Target, the sporulation protein YqfC from Sporosarcina: MKKLFALHPSITIDEFNSVRITGNYQLTTLTEQSVSLQTDDYALTIRGEDVTVLELTEQHVYISIIELTEVSIRHKPAEEKLYES

Starting design, a 90-residue minibinder: STPAEQAALGTRYAGRMLPMIMELIRRNSTDVRRLEDTFDEMARRVRDRSSYLLAGQVFQLALSRAERRGLAQELIDRFRSLRDRAEALA

A model of the two together, with the target as the first chain:
């Protein structure tokens, strides 16, 4: 039996104090003030005063933030994809 | 095992360690035995480089939080050691 559909990638921001990401991801930066991560096609940066990772699984990350100041989602440029191949 | 299975296994270990870390920080506890045993198990089973990058980032956040809150020096030192070990395996 084969899997036909897996979890769809998604980003959810709840009440400006938490962010949940589902799907394949890789964290690129983790400090008390920021989280940056990438999926296949997008780069995400989250900034705040007290960034904490509350949950991590293979396809899910849940982040708590105090004084959220930035959520940036950027489609990765073709040049970055070229270097990845 | 496949690269995808390896990455999933590594992420599962990071996810198991995260609540242990949060409890240690909450209690300002130096009883890191379960956490270190879990990482030792990960180090024996996981070969995936990005899994150790993830673990290192988790430990770095723990270290930074413990330093900012002025927690027990032994706990800070153990988080730093775990971060250094994860980075060495990455």
């Amino acid at each position: 039996m084969k899997k036909l559909f897996a979890l769809h990638p998604s980003i959810t921001i709840d009440e400006f104090n938490s962010v949940r990401i589902t799907g394949n991801y890789q964290l690129t930066t983790l400090t008390e003030q920021s989280v940056s991560l990438q999926t296949d096609d997008y780069a995400l940066t989250i900034r705040g005063e007290d960034v904490t990772v509350l949950e991590l699984t293979e396809q899910h990350v849940y982040i708590s933030i105090i004084e959220l100041t930035e959520v940036s989602i950027r489609h990765k440029p073709a040049e970055e994809k070229l270097y990845e191949s | 095992s496949t690269p995808a299975e390896q990455a999933a296994l590594g992420t599962r270990y990071a996810g198991r360690m995260l609540p242990m870390i949060m409890e240690l920080i909450r209690r300002n506890s130096t009883d890191v035995r379960r956490l270190e045993d879990t990482f030792d198990e990960m180090a024996r089973r996981v070969r995936d480089r990005s899994s150790y990058l993830l673990a290192g980032q988790v430990f770095q956040l723990a270290l930074s939080r413990a330093e900012r809150r002025g927690l027990a020096q032994e706990l800070i030192d153990r988080f730093r050691s775990l971060r250094d070990r994860a980075e060495a395996l990455a």

The site lay mainly on β-strands of the target, in two stretches running from Tyr25 to Glu32 and from Asp50 to Glu58. It combined hydrophobic side chains, including Leu27, Leu30, Val53 and Leu56, with the acidic Glu32, Asp50 and Glu58. All structures and mutation effects described here were computed, not measured.

The starting binder met this surface with two helices. On helix 1, Ala8, Thr11 and Arg12 gathered around target Glu58, while Leu18 lay against target Val53, Leu54 and Glu55. On helix 3, Leu54, Gln57 and Leu61 covered the region around target Leu27 and Leu30, and Ser64, Arg65 and Arg68 faced the area of target Glu32 and Asp50. Each variant was compared with the reference, meaning the best design up to that point, which was initially the starting design.

## Variant 1: Leu61→Arg and Arg68→His

Together, Leu61→Arg and Arg68→His were predicted to hurt binding. In the reference, binder Leu61 rested against target Leu30 and Glu32, and binder Arg68 formed salt bridges with target Glu32 and Asp50. The variant could not be placed reliably on the target, so its contacts were unknown. A charge beside Leu30 may have been costly, as may a shorter, mostly neutral histidine facing two carboxylates, but the effects could not be separated. Neither mutation was kept.

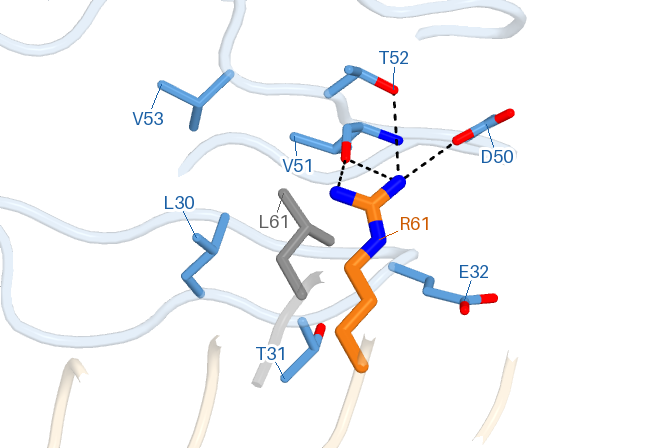
Leu61→Arg, with the old side chain in gray, the new one in orange and target residues, including Leu30, Glu32 and Val53, in blue. Throughout, dashed lines are the polar contacts of just the one model drawn; the discussion ignores those that don't recur across predictions.

## Variant 2: Arg12→His and Gln57→Tyr

With Arg12→His and Gln57→Tyr, the binder was expected to hold the target less avidly. Arg12 on helix 1 had paired with target Glu58, and Gln57 on helix 3 had lain against target Leu30. No dependable bound arrangement emerged for the variant. Histidine probably could not sustain the salt bridge, and a rigid tyrosine ring may have fitted poorly where glutamine had been. Either could explain the result, and both were dropped.

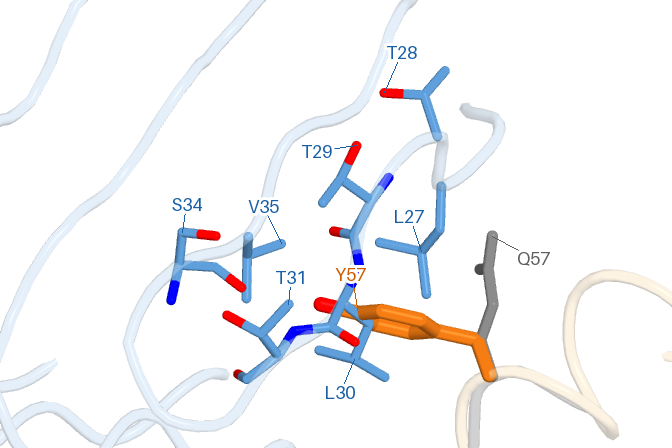
Gln57→Tyr near target Leu27, Thr29 and Leu30, with the variant superimposed on the reference pose.

## Variant 3: Leu53→Glu

Introducing Leu53→Glu left predicted binding about where it was. Neither side chain at this helix 3 position made a lasting contact with the target, which probably explained why a new charge was tolerated. Elsewhere, binder Thr11, Leu18 and Leu54 lost touch with target Thr57, Glu55 and Leu56, respectively, at no evident cost. The reference stayed the same.

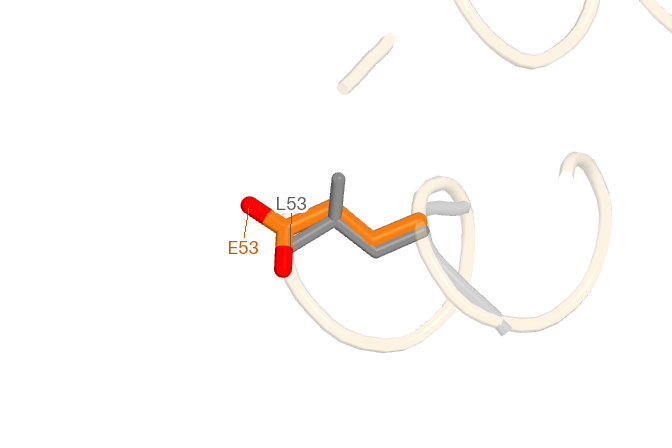
Leu53→Glu, with the old binder superimposed on the new pose and no target residue near enough to be drawn.

## Variant 4: Gly15→Leu and Leu61→Val

In this binder, Gly15→Leu with Leu61→Val reduced modelled binding. Gly15 on helix 1 had only grazed target Leu56, while Leu61 had met target Leu30 and Glu32. The new complex was too uncertain to inspect. Leucine may have needed more room than the glycine position offered, or the shorter valine may have fallen short of Leu30. The pair was set aside.

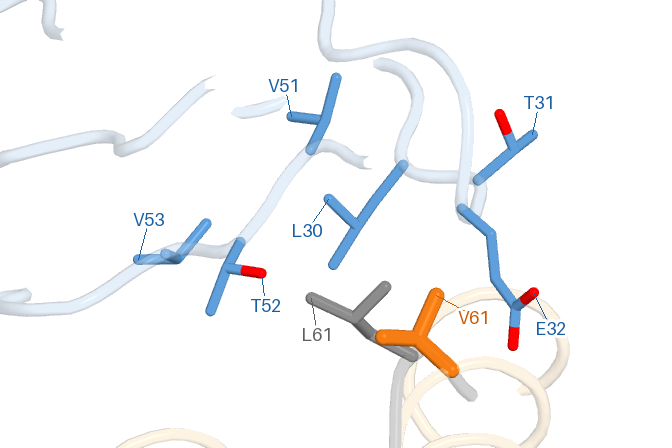
Leu61→Val beside target Leu30, Thr31, Glu32 and Val53.

## Variant 5: Ser64→Arg

The binder with Ser64→Arg was predicted to be comparable to the reference. Ser64 on helix 3 had sat against target Glu32, and an arginine there might have offered that acid another partner. It only brushed Glu32, however, so nearby opposite charges were not enough to produce a salt bridge. Binder Thr11 and Leu54 also lost their respective contacts with target Thr57 and Leu56. Serine was retained.

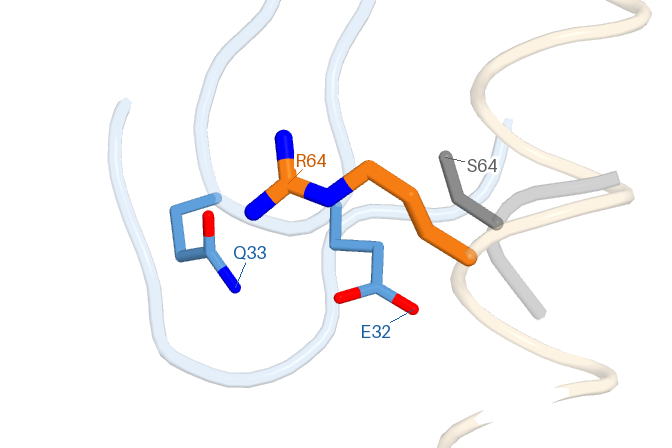
Ser64→Arg next to target Glu32 and Gln33.

## Variant 6: Gly15→Leu and Gln57→Thr

Combining Gly15→Leu with Gln57→Thr hurt computed binding. The original residues had lain near target Leu56 and against target Leu30, respectively, and their replacements could not be located with confidence. Threonine is shorter than glutamine and less favorable in a helix, which may have mattered. Gly15→Leu had now appeared in two poorer variants, consistent with crowding, although neither isolated it. The reference was unchanged.

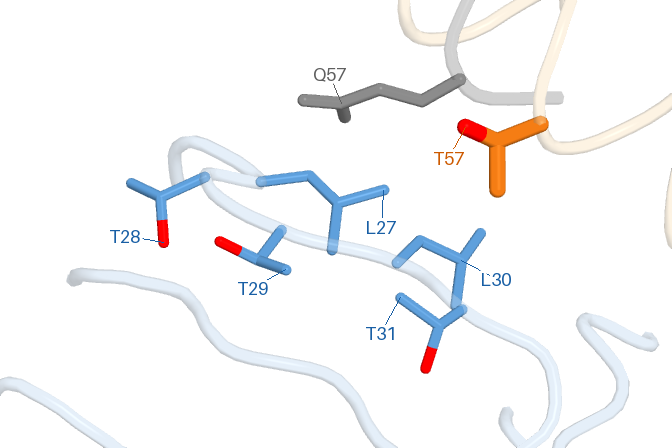
Gln57→Thr alongside the target strand from Leu27 to Thr31.

## Variant 7: Leu18→Lys and Arg65→Lys

With Leu18→Lys and Arg65→Lys, the binder was predicted to bind less avidly. Leu18 had covered target Val53, Leu54 and Glu55. Arg65 had formed a salt bridge with target Asp50 and hydrogen bonds to target Thr52 and the backbone of Glu32.

The variant gave no trustworthy pose. Lysine at 65 preserved the charge but lacked the broad guanidinium group that lets arginine engage several partners, while lysine at 18 brought a charge to a largely hydrophobic contact. Both were plausible liabilities, and neither was carried forward.

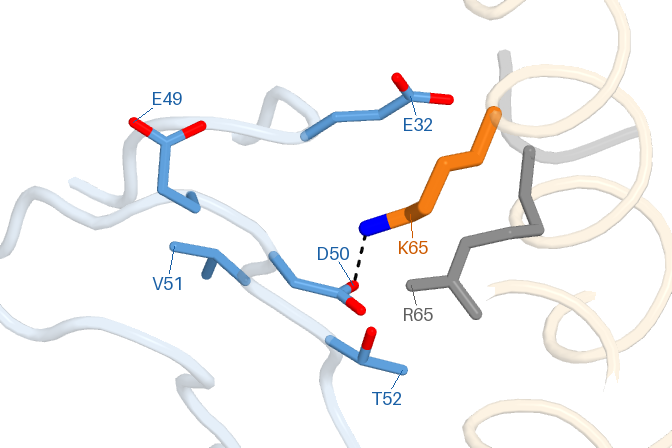
Arg65→Lys among target Glu32, Asp50 and Thr52.

## Variant 8: Leu61→Met

Introducing Leu61→Met left expected binding roughly intact. Methionine is hydrophobic and close to leucine in size, so it may have substituted against target Leu30 and Glu32. That reading remained tentative, because the variant's placement on the target was uncertain despite its similar ranking. Leucine stayed in the reference.

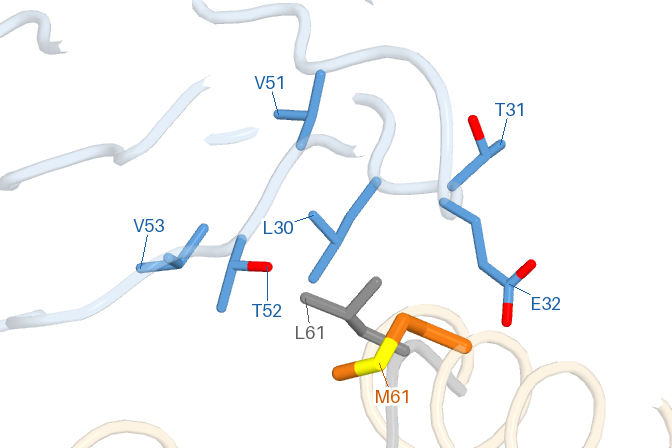
Leu61→Met near target Leu30, Glu32 and Val53.

## Variant 9: Ala8→Asn

In this binder, Ala8→Asn did not appreciably alter predicted binding. Asparagine lay against target Glu58 as alanine had, and its amide added no hydrogen bond. Binder Leu18 and Gln57 lost contact with target Glu55 and Leu30, respectively, and the salt bridge from binder Arg68 to target Asp50 disappeared. The contacts did not explain why those losses mattered so little. The mutation was not adopted.

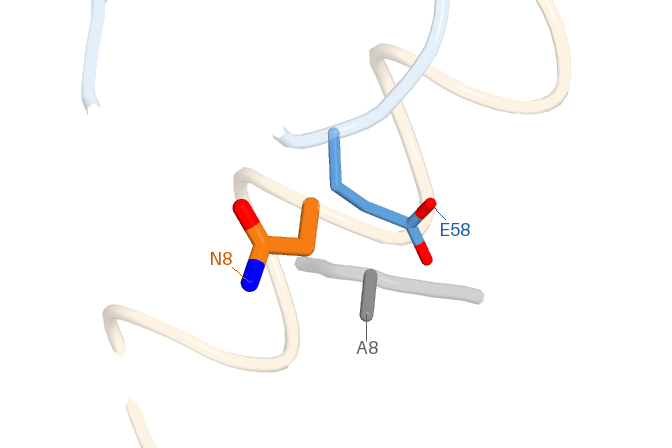
Ala8→Asn beside target Glu58.

## Variant 10: Leu18→Lys

The binder with Leu18→Lys alone was a weaker predicted hit than the reference. Leucine had supplied a nonpolar surface against target Val53, Leu54 and Glu55, and with lysine no reliable complex was obtained. The likely penalty was partial burial of a charge, which the nearby Glu55 apparently did not offset. This mutation was thus harmful by itself in the predictions, leaving the role of Arg65→Lys in variant 7 unresolved. Leu18 was kept.

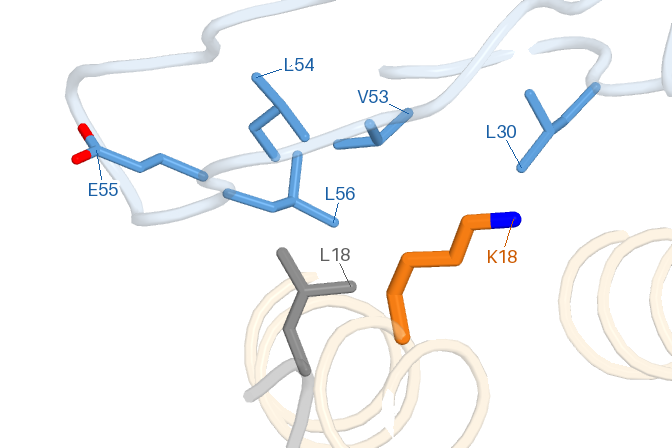
Leu18→Lys with target Leu30 and the stretch from Val53 to Leu56.

## Variant 11: Arg12→Pro and Arg68→Met

The pairing of Arg12→Pro and Arg68→Met was computed to hurt binding. It removed the charges that had bridged to target Glu58 from helix 1 and to target Glu32 and Asp50 from helix 3. Proline, which lacks a backbone amide hydrogen, may also have disrupted helix 1. With the pose unresolved and the mutations made together, lost charge could not be distinguished from a damaged helix. Both were discarded.

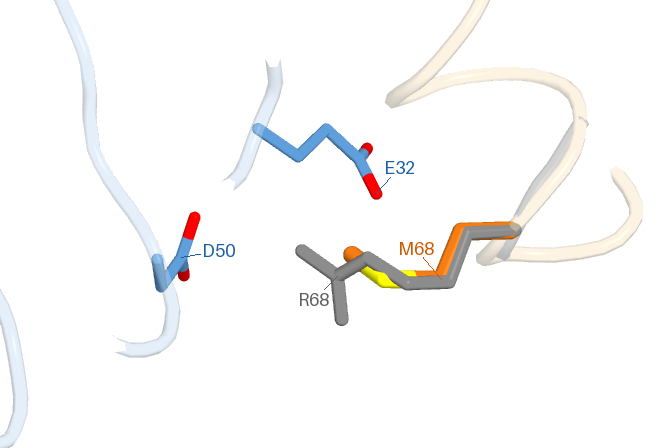
Arg68→Met near target Glu32 and Asp50, with the variant overlaid on the reference pose.

## Variant 12: Val58→Lys

With Val58→Lys, the binder was expected to bind less tightly. Val58 on helix 3 had made only glancing contact with target Leu30, so the loss of that contact was an unlikely explanation, and the variant could not be positioned with any certainty. A long, charged side chain may have intruded on the hydrophobic interface or disturbed the binder's own packing. Valine remained.

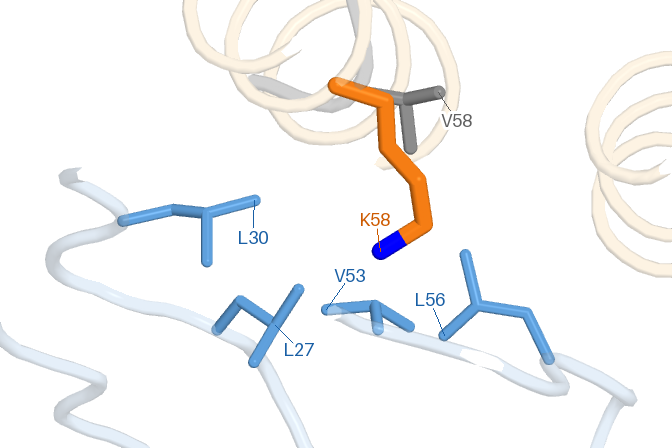
Val58→Lys near target Leu27, Leu30, Val53 and Leu56, with the variant placed on the reference pose.

## Variant 13: Gly56→Ala

Introducing Gly56→Ala left modelled binding essentially unchanged. Gly56 on helix 3 had no consistent contact with the target. Alanine generally stabilizes a helix relative to glycine, but no benefit showed here, and the variant's pose was too doubtful to say more. The mutation was not kept.

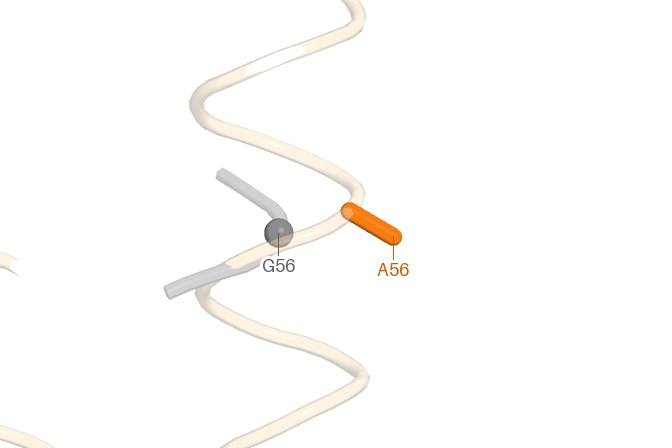
Gly56→Ala, with no target residue close enough to appear.

## Variant 14: Met22→Arg and Leu54→Ile

In this binder, Met22→Arg with Leu54→Ile boosted predicted binding. Met22 on helix 1 had only skimmed target Val53 and Leu54, whereas arginine hydrogen-bonded to the backbone of both. Exposed carbonyls along a strand suit arginine's long reach and multiple donors. On helix 3, binder Leu54 had touched target Leu27 and Leu56, and isoleucine kept Leu27 while exchanging Leu56 for Thr28.

Binder Leu18 also gained target Leu56 and lost Glu55, and binder Arg68 gave up its salt bridge to target Asp50. The new backbone bonds were an attractive explanation, but neither mutation was tested alone. Both were carried forward in the new reference.

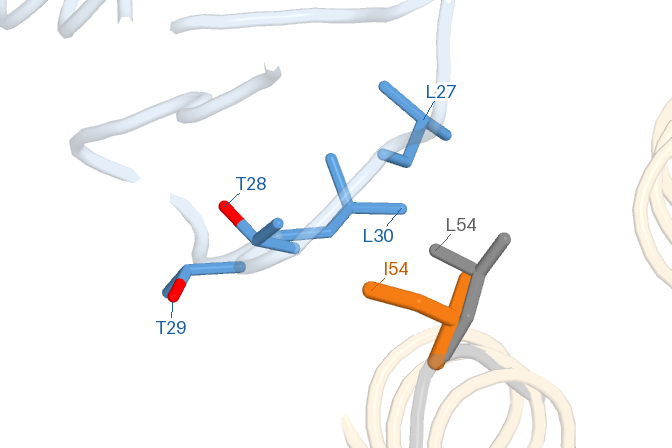
Leu54→Ile beside target Leu27 to Leu30, with the old binder overlaid on the new pose.

## Variant 15: Ser50→Asn

The binder with Ser50→Asn was a stronger predicted hit than the updated reference. Serine on helix 3 had scarcely reached target Gln26, while asparagine formed a hydrogen bond to the backbone of target Leu27. Its longer amide side chain probably spanned a gap that the hydroxyl could not, adding a polar anchor beside the contact made by binder Ile54. Asn50 joined Arg22 and Ile54 in the reference.

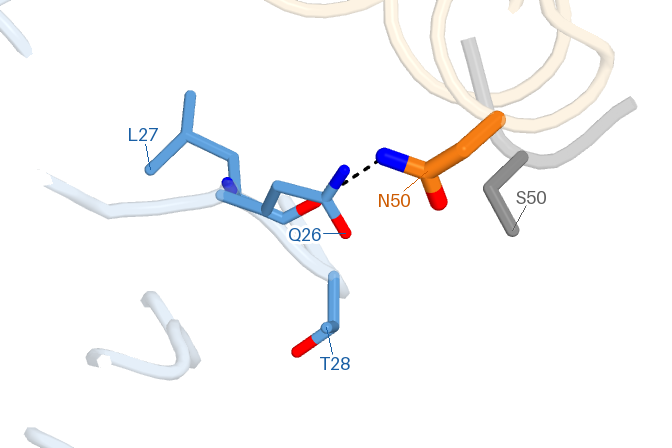
Ser50→Asn next to target Gln26, Leu27 and Thr28.

## Variant 16: Thr11→Lys

Thr11→Lys made no clear difference to computed binding. Threonine on helix 1 had rested on target Leu56 and Thr57. Lysine kept those contacts and extended to target Tyr25 and Glu58, hydrogen-bonding to the backbone of each, while binder Ala14 came against target Leu56. The added contacts did not account for the flat outcome, though the cost of ordering and desolvating a flexible lysine may have cancelled their value. Thr11 was retained.

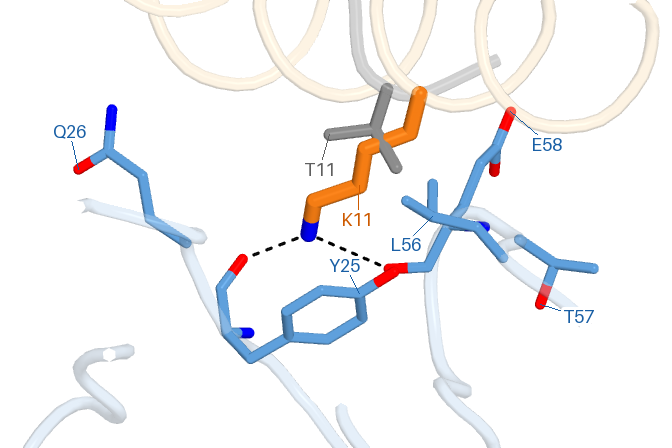
Thr11→Lys among target Tyr25, Leu56, Thr57 and Glu58.

## Variant 17: Leu61→Ile

With Leu61→Ile, the binder was predicted to bind more avidly. Both isomers lay against target Leu30, Thr31 and Glu32, but with isoleucine, binder Arg65 gained a salt bridge to Glu32. Moving the branch closer to the backbone may have improved the fit and helped position that arginine, one helical turn away. Methionine had brought no gain in the earlier background, which also suggested that shape mattered beyond hydrophobicity. This variant became the reference.

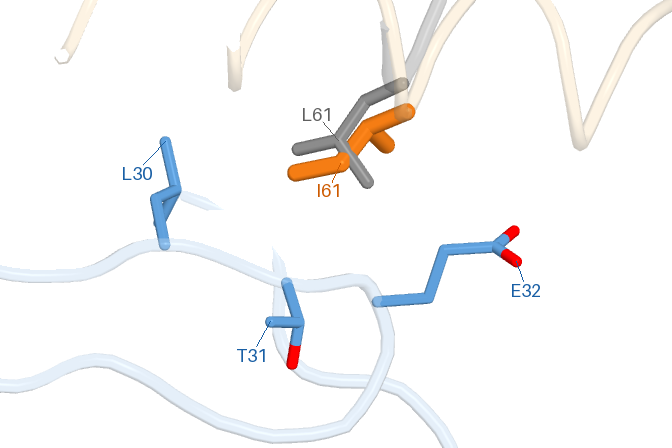
Leu61→Ile against target Leu30, Thr31 and Glu32.

## The best design and the target's preferences

The best design carried Met22→Arg, Ser50→Asn, Leu54→Ile and Leu61→Ile. It ranked far above the start, and its interface was predicted with confidence.

Final sequence: STPAEQAALGTRYAGRMLPMIRELIRRNSTDVRRLEDTFDEMARRVRDRNSYLIAGQVFQIALSRAERRGLAQELIDRFRSLRDRAEALA

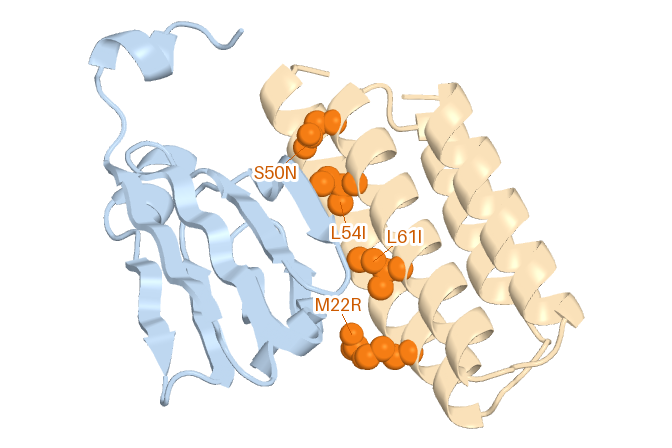
The whole final complex, with the target in pale blue, the binder in pale orange and the side chains that differ from the start as orange spheres.

The predictions favored a hydrophobic center built from aliphatic side chains: binder Leu18 against target Val53 and Leu56, binder Ile54 against target Leu27 and Thr28, and binder Ile61 against target Leu30 to Glu32. Around it, they favored polar side chains long enough to reach the target's strand backbone. Binder Arg22 did so at target Val53 and Leu54, Asn50 at target Leu27, and Gln57 at target Leu30. Asn50 and Ile61 each had individual support, whereas Arg22 and Ile54 were supported only as a pair.

At the acidic edge, the best model used binder Arg65 to engage target Glu32, Asp50 and Thr52, with binder Arg68 also pairing with Glu32. Binder positions 8, 11, 53, 56 and 64 each tolerated the one substitution tried, without predicted gain.

The clearest thing to avoid was lysine at binder position 18 or 58, beside the hydrophobic center. Bulk at 15, charge at 61, and replacement of Gln57 or the arginines at 12, 65 and 68 were suspect too, though only from paired mutations. Overall, the predictions favored a closely fitted, uncharged center, flanked by hydrogen bonds to the target's backbone and by arginines facing its acids.